Target, a bacterial DUF1905 domain-containing protein: MKKYKVTGKIKRFPGKGGWFYVELNKKMSEVLRPLVKNRWPALLAASFTLNQTSWKSSIMPIKEGPLFIALPAKIRKCEQLEEGQKVNIEFLLSDNRIF

Starting nanobody: QVQLQESGGGLVQAGGSLRLSCAASGSIDDFYVMTWYRQAPGKQREWVATMISGMFYYYASSVEGRFTLSRDNAKNTVYLQMNSLKPEDTAVYYCNLYTGGRNYWGQGTQVTVSS

Structure prediction before any mutation:
Amino acid sequence: MKKYKVTGKIKRFPGKGGWFYVELNKKMSEVLRPLVKNRWPALLAASFTLNQTSWKSSIMPIKEGPLFIALPAKIRKCEQLEEGQKVNIEFLLSDNRIF
Amino acid sequence: QVQLQESGGGLVQAGGSLRLSCAASGSIDDFYVMTWYRQAPGKQREWVATMISGMFYYYASSVEGRFTLSRDNAKNTVYLQMNSLKPEDTAVYYCNLYTGGRNYWGQGTQVTVSS
């Protein structure tokens, strides 16, 4: 079972009600993109771990951009995460759709 | 705790329109995903459309151009406007909300399209 690791800065989508995410780098996005294209709606289910907190979600595409991992408010509160902070996220891919 | 209630289903002639509503109660994370599925008798549940936090909208190829998602910020409600309905759209439509790391399901609303 392959474990993936990503390091990145926390970013926020602009606009009212924007939410937070971490991008996968170009190399990892290219490696995983074929798996994303075969899933509805091009989402790749995974279990994520950041420090002591784990959650289930999906890796998602930005149109013509890198893949990304959302950081829900519940997770950010538990780990006291802020925009611009550099984080390490580990994840395992799942065949079971999360959403 | 989140509870979902679908509404707006019914019987309609082919070519007609219906608007489904999925109203959510409870606390919703800034990142959430609202999805419509449908299931016809004897068939597997089928993805219809998805809205991610009001920013990204996706549609199954079978409904794209005919169905439109929207939301009412004040009511915590997502709508599925279904136009140019076909008999093949006949199904129970379910909404799902992913929020706070959990999925919540509505009970479904029946849509029947007669020829």

The site combined target loops bearing Phe13, Trp19, Trp40, Ile98 and Phe99, strands bearing Ser57, Met60 and Ala70, and helical Ala73 and Arg76. All three nanobody CDR loops reached it, as did framework Trp47. Numbering runs sequentially along each chain, without an antibody scheme. Every structure and binding outcome here was predicted, and nothing was measured.

## Candidate 1: positions 29, 31, 53 and 58

With p.Asp29Ala, p.Phe31Leu, p.Ser53Ala and p.Tyr58Ile, predicted binding was much weaker than in the starting design. Binder Asp29 had hydrogen-bonded to the backbone of target Ala73 and Lys74, which an alanine side chain cannot do. Binder Phe31 had lain against target Trp19, Met60, Ala70 and Pro72. No reliable pose emerged, leaving the responsible mutation unknown.

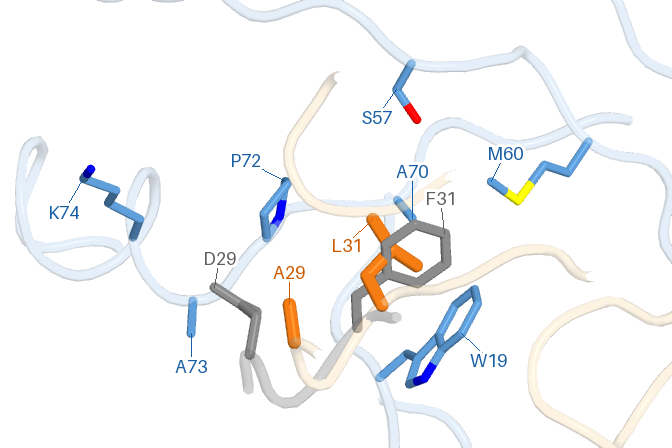
Binder p.Phe31Leu and p.Asp29Ala near target Trp19, Met60 and Ala73, with old side chains gray, new ones orange and target residues blue. Here and below, any dashes link polar atoms that lie close in one sampled model; the description keeps to bonds found in a majority of the models.

## Candidate 2: positions 31 and 100

The pair p.Phe31Trp and p.Gly100Thr ranked far lower. Both added bulk, in CDR1 beside target Trp19 and in CDR3 where glycine had grazed target Lys74. Crowding was plausible, but the model was too uncertain to show it.

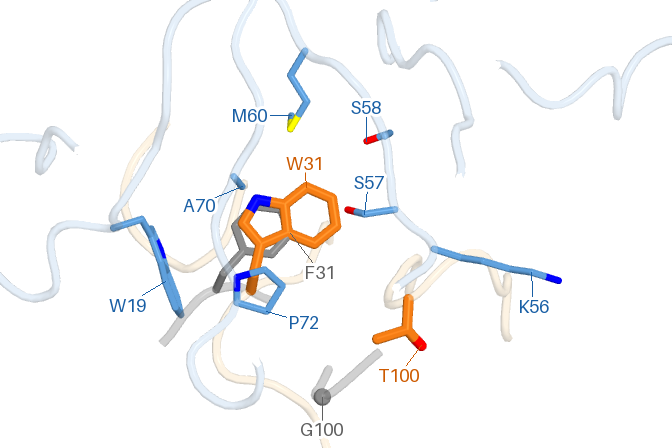
Binder p.Phe31Trp and p.Gly100Thr with target Trp19, Lys56 and Met60.

## Candidate 3: positions 30, 31, 52 and 55

Predicted affinity decreased sharply with p.Asp30Ile, p.Phe31Val, p.Ile52His and p.Met55Tyr. Binder Asp30 had formed a salt bridge with target Arg76 and a hydrogen bond to the Ala73 backbone. Isoleucine's side chain could supply neither, although the other mutations may also explain why no dependable pose remained.

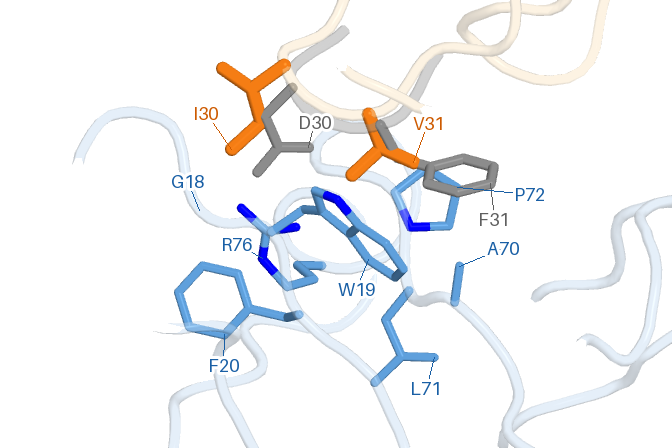
Binder p.Asp30Ile and p.Phe31Val, laid onto the earlier design's pose, with target Trp19, Pro72 and Arg76.

## Candidate 4: position 53

Alone, p.Ser53Pro was predicted to be strongly deleterious. The CDR2 serine had rested against target Trp19, and the mutant could not be placed with confidence. Proline removes a hydroxyl and restricts the backbone, either of which might have disturbed this loop.

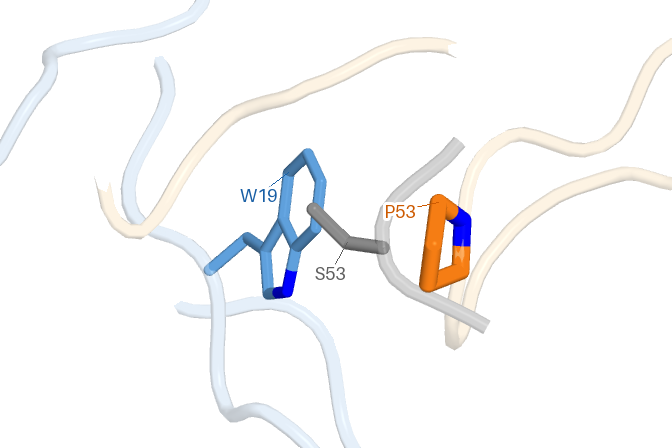
Binder p.Ser53Pro beside target Trp19.

## Candidate 5: positions 31 and 56

Combining p.Phe31Pro and p.Phe56Asn made predicted binding far weaker. Both phenylalanines had touched target Trp19, and the one in CDR2 also met target Phe13. Losing both rings perhaps removed too much nonpolar contact, though there was no trustworthy pose to inspect.

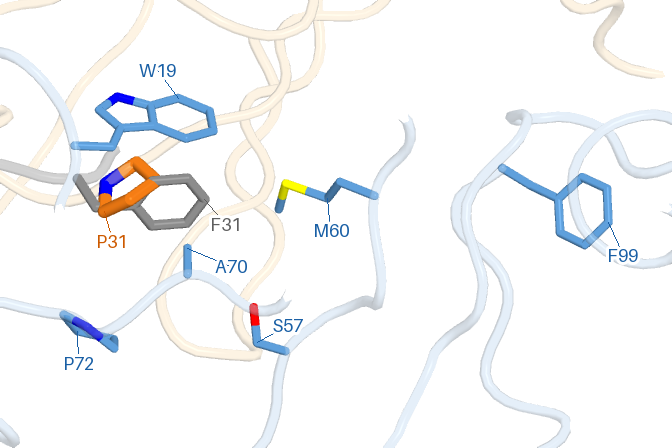
Binder p.Phe31Pro with target Trp19, Met60 and Pro72.

## Candidate 6: positions 31 and 52

The candidate carrying p.Phe31Gln and p.Ile52Ser was predicted to bind much worse. Both put polar groups near target Trp19 and Met60, which binder Ile52 had only brushed. Burying unpartnered polar groups is costly, but the unresolved binding mode left that explanation speculative.

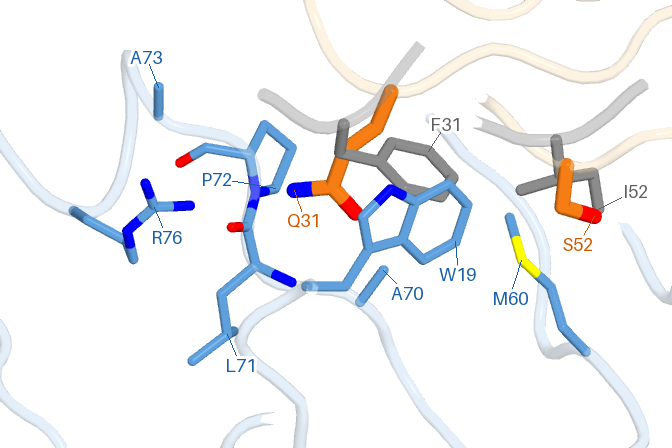
Binder p.Phe31Gln and p.Ile52Ser with target Trp19, Met60 and Ala70.

## Candidate 7: position 56

Predicted affinity decreased with p.Phe56Leu. Leucine kept target Trp19 but lost Phe13, suggesting that this pose benefited from the ring's reach. Binder Tyr37 gained contact with target Phe99, while binder Tyr98 lost it and binder Phe31 left target Pro72. The starting sequence remained the working design.

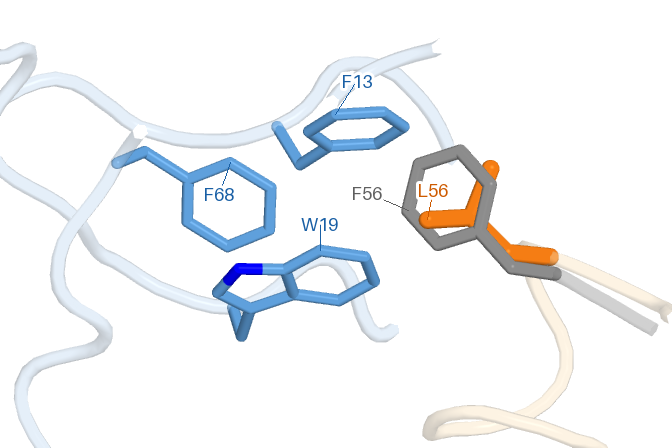
Binder p.Phe56Leu among target Phe13, Trp19 and Phe68.

## Candidate 8: position 31

The mutation p.Phe31Thr was predicted to be beneficial. Threonine retained target Trp19 and Ala70, gave up Met60 and Pro72, and the pose shifted. Binder Asp29 lost its hydrogen bonds, but the backbone of binder Asp30 now bonded to target Trp19, and binder Val33 met target Leu43.

The small side chain may have let the nanobody settle more favorably. Size alone was not established as the cause, since similarly small valine had appeared only in a low-ranking combination. Thr31 entered the working design.

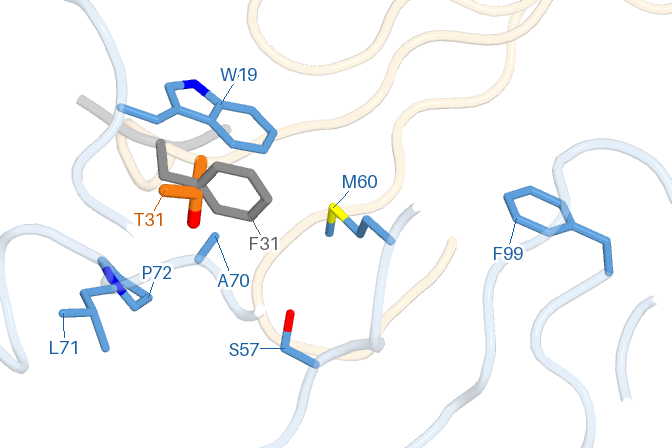
Binder p.Phe31Thr with target Trp19, Met60, Ala70 and Pro72.

## Candidate 9: positions 30, 52, 56 and 98

Together, p.Asp30Tyr, p.Ile52Val, p.Phe56Tyr and p.Tyr98His ranked far below the new working design. In the shifted pose, binder Tyr98 had contacted target Leu43 and Phe99 and hydrogen-bonded to Ser58 and the Ser57 backbone. Shorter histidine might not have spanned that site, and binder Tyr30 lacked the charge for target Arg76. No credible pose was available to test either idea.

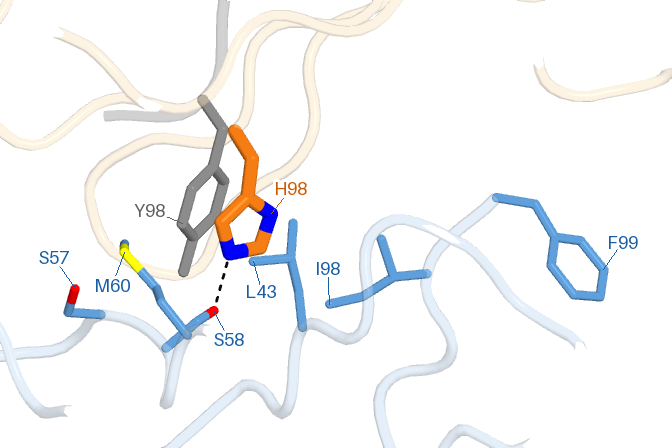
Binder p.Tyr98His with target Leu43, Ser57, Ser58 and Phe99.

## Candidate 10: positions 32 and 58

Predicted binding was much weaker with p.Tyr32Trp and p.Tyr58Leu. Binder residue 32 only skimmed target Trp19 before and after. Binder Tyr58, however, had touched target Trp40 and Lys63 and hydrogen-bonded to the backbone of Pro61 and Lys63. Leucine kept only Trp40, making the missing hydroxyl a likely, though not isolated, cause.

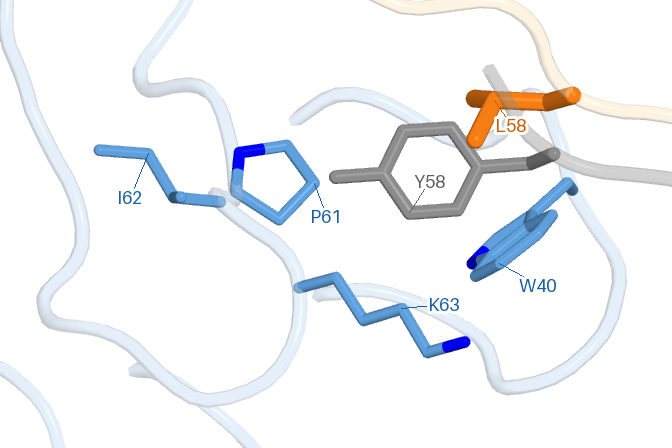
Binder p.Tyr58Leu with target Trp40, Pro61 and Lys63.

## Candidate 11: positions 31 and 98

Introducing p.Thr31Pro and p.Tyr98Trp was predicted to be highly deleterious. Proline constrained CDR1 beside target Trp19, while tryptophan replaced the tyrosine bonded to target Ser57 and Ser58 with a larger ring lacking a hydroxyl. Either could have spoiled the fit, and the pose was indeterminate.

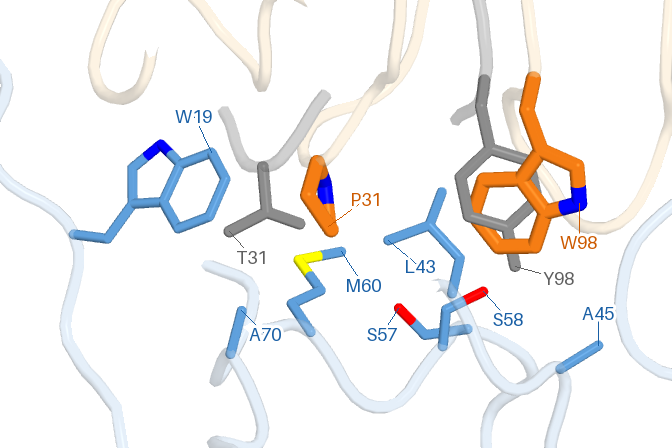
Binder p.Tyr98Trp and p.Thr31Pro with target Trp19, Leu43 and Ser58.

## Candidate 12: positions 29 and 98

With p.Asp29Tyr and p.Tyr98Val, the nanobody was predicted to bind worse. Binder Tyr29 reached target Trp55, Pro72 and Lys74, where aspartate had just brushed Pro72. Binder Val98 kept only target Leu43, and the backbone bond between binder Gly101 and target Lys56 disappeared. The added CDR1 contacts apparently could not offset the CDR3 losses.

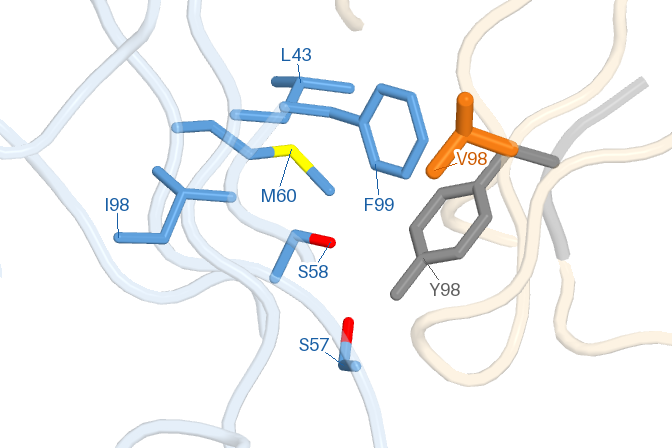
Binder p.Tyr98Val with target Leu43, Ser57, Ser58 and Phe99.

## Candidate 13: positions 31, 55, 56 and 57

The set p.Thr31Phe, p.Met55Gly, p.Phe56Pro and p.Tyr57Leu ranked much lower. Restored binder Phe31 regained target Met60, but the bond from binder Asp30 to target Trp19 was lost, as was the contact of binder Val33 with target Leu43. In CDR2, Gly55 lost target Pro14, Pro56 lost target Ile62 and Lys63, and Leu57 made no lasting contact. Both loops may have contributed.

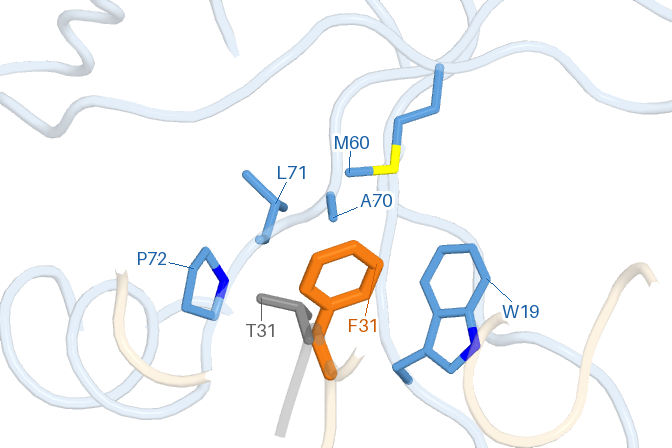
Binder p.Thr31Phe with target Trp19, Met60 and Ala70.

## Candidate 14: positions 32 and 103

Predicted affinity increased with p.Tyr32Thr and p.Asn103Gln. Binder residue 32 stayed marginal to target Trp19. Binder Asn103 had hydrogen-bonded to the backbone of target Ile98, whereas the longer glutamine lay against Ile98 and Phe99. Binder Thr35 also gained target Pro41. Extra packing was a plausible explanation, although neither mutation was tested alone. Both joined the working design.

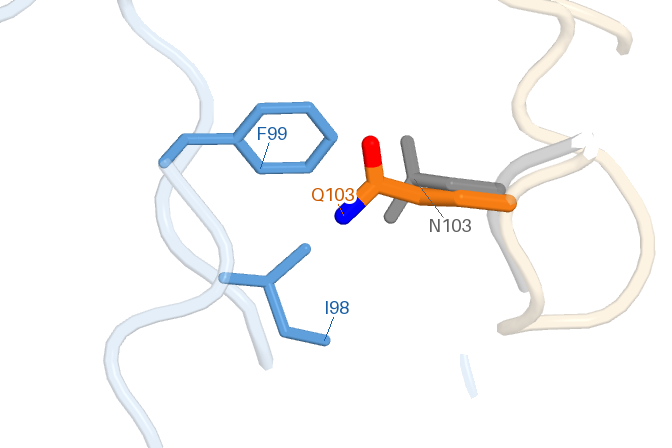
Binder p.Asn103Gln beside target Ile98 and Phe99.

## Candidate 15: positions 31 and 32

The double mutation p.Thr31Phe and p.Thr32Asn made predicted binding far weaker, and no convincing pose formed. Returning the ring beside target Trp19 may have opposed the arrangement adopted with binder Thr31, though the asparagine's share was unknown.

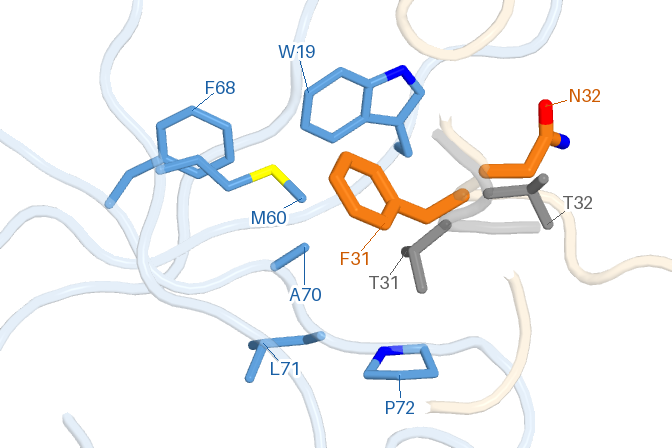
Binder p.Thr31Phe and p.Thr32Asn with target Trp19, Met60 and Ala70.

## Candidate 16: positions 54 to 57

With p.Gly54Asp, p.Met55Val, p.Phe56Leu and p.Tyr57Leu, predicted binding was stronger. Binder Val55 preserved methionine's contacts with target Phe13 and Pro14. Binder Leu56 kept target Phe13 and Ile62 and added Phe68. Binder positions 54 and 57 made no persistent contact, and binder Ser53 lost target Phe13.

Leucine at position 56 had ranked lower in candidate 7, so the shifted pose or its new neighbors may have changed its value. All four mutations were kept, with none individually credited.

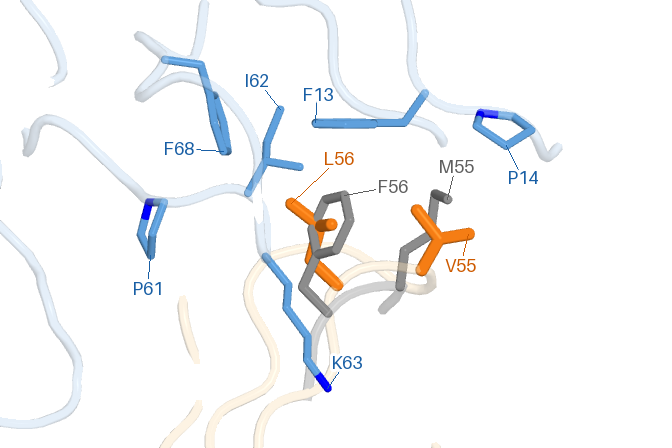
Binder p.Phe56Leu and p.Met55Val with target Phe13, Pro14, Ile62 and Phe68.

## What the predictions favored

Candidate 16 was the best overall, ranking far higher than the start, with a confidently modelled interface.

Final nanobody: QVQLQESGGGLVQAGGSLRLSCAASGSIDDTTVMTWYRQAPGKQREWVATMISDVLLYYASSVEGRFTLSRDNAKNTVYLQMNSLKPEDTAVYYCNLYTGGRQYWGQGTQVTVSS

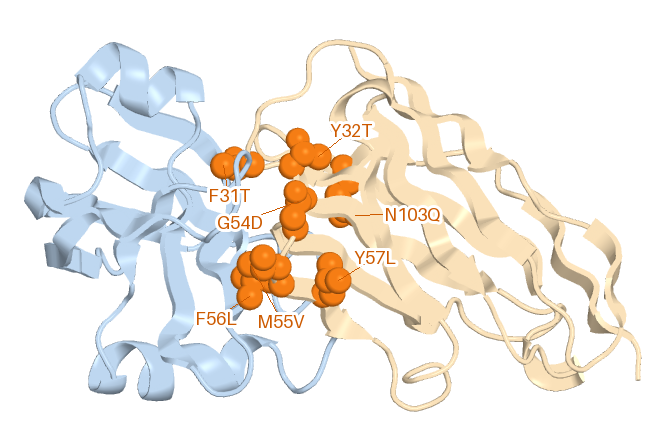
The final complex, with the target pale blue, the binder pale orange and side chains differing from the start as orange spheres.

In CDR1, the predictions favored threonine over phenylalanine at binder position 31, against target Trp19 and Ala70, alongside acidic Asp30 paired with target Arg76. In CDR2, they favored nonpolar side chains at binder positions 52, 55 and 56, covering target Trp19, Phe13, Pro14, Ile62 and Phe68.

Binder Tyr58 and Tyr98 appeared to carry much of the interface by combining ring packing with hydrogen bonds, the former to target Pro61 and Lys63, the latter to target Ser57 and Ser58. Binder Gln103 offered both reach and a polar group at target Ile98 and Phe99, while binder Trp47 met target Trp40.

The predictions argued against proline at binder position 53 and bulky rings at 31. Replacing Asp30, Tyr58 or Tyr98, or stripping CDR2 down to Gly55 and Pro56, also looked best avoided, though that evidence came only from combined mutations.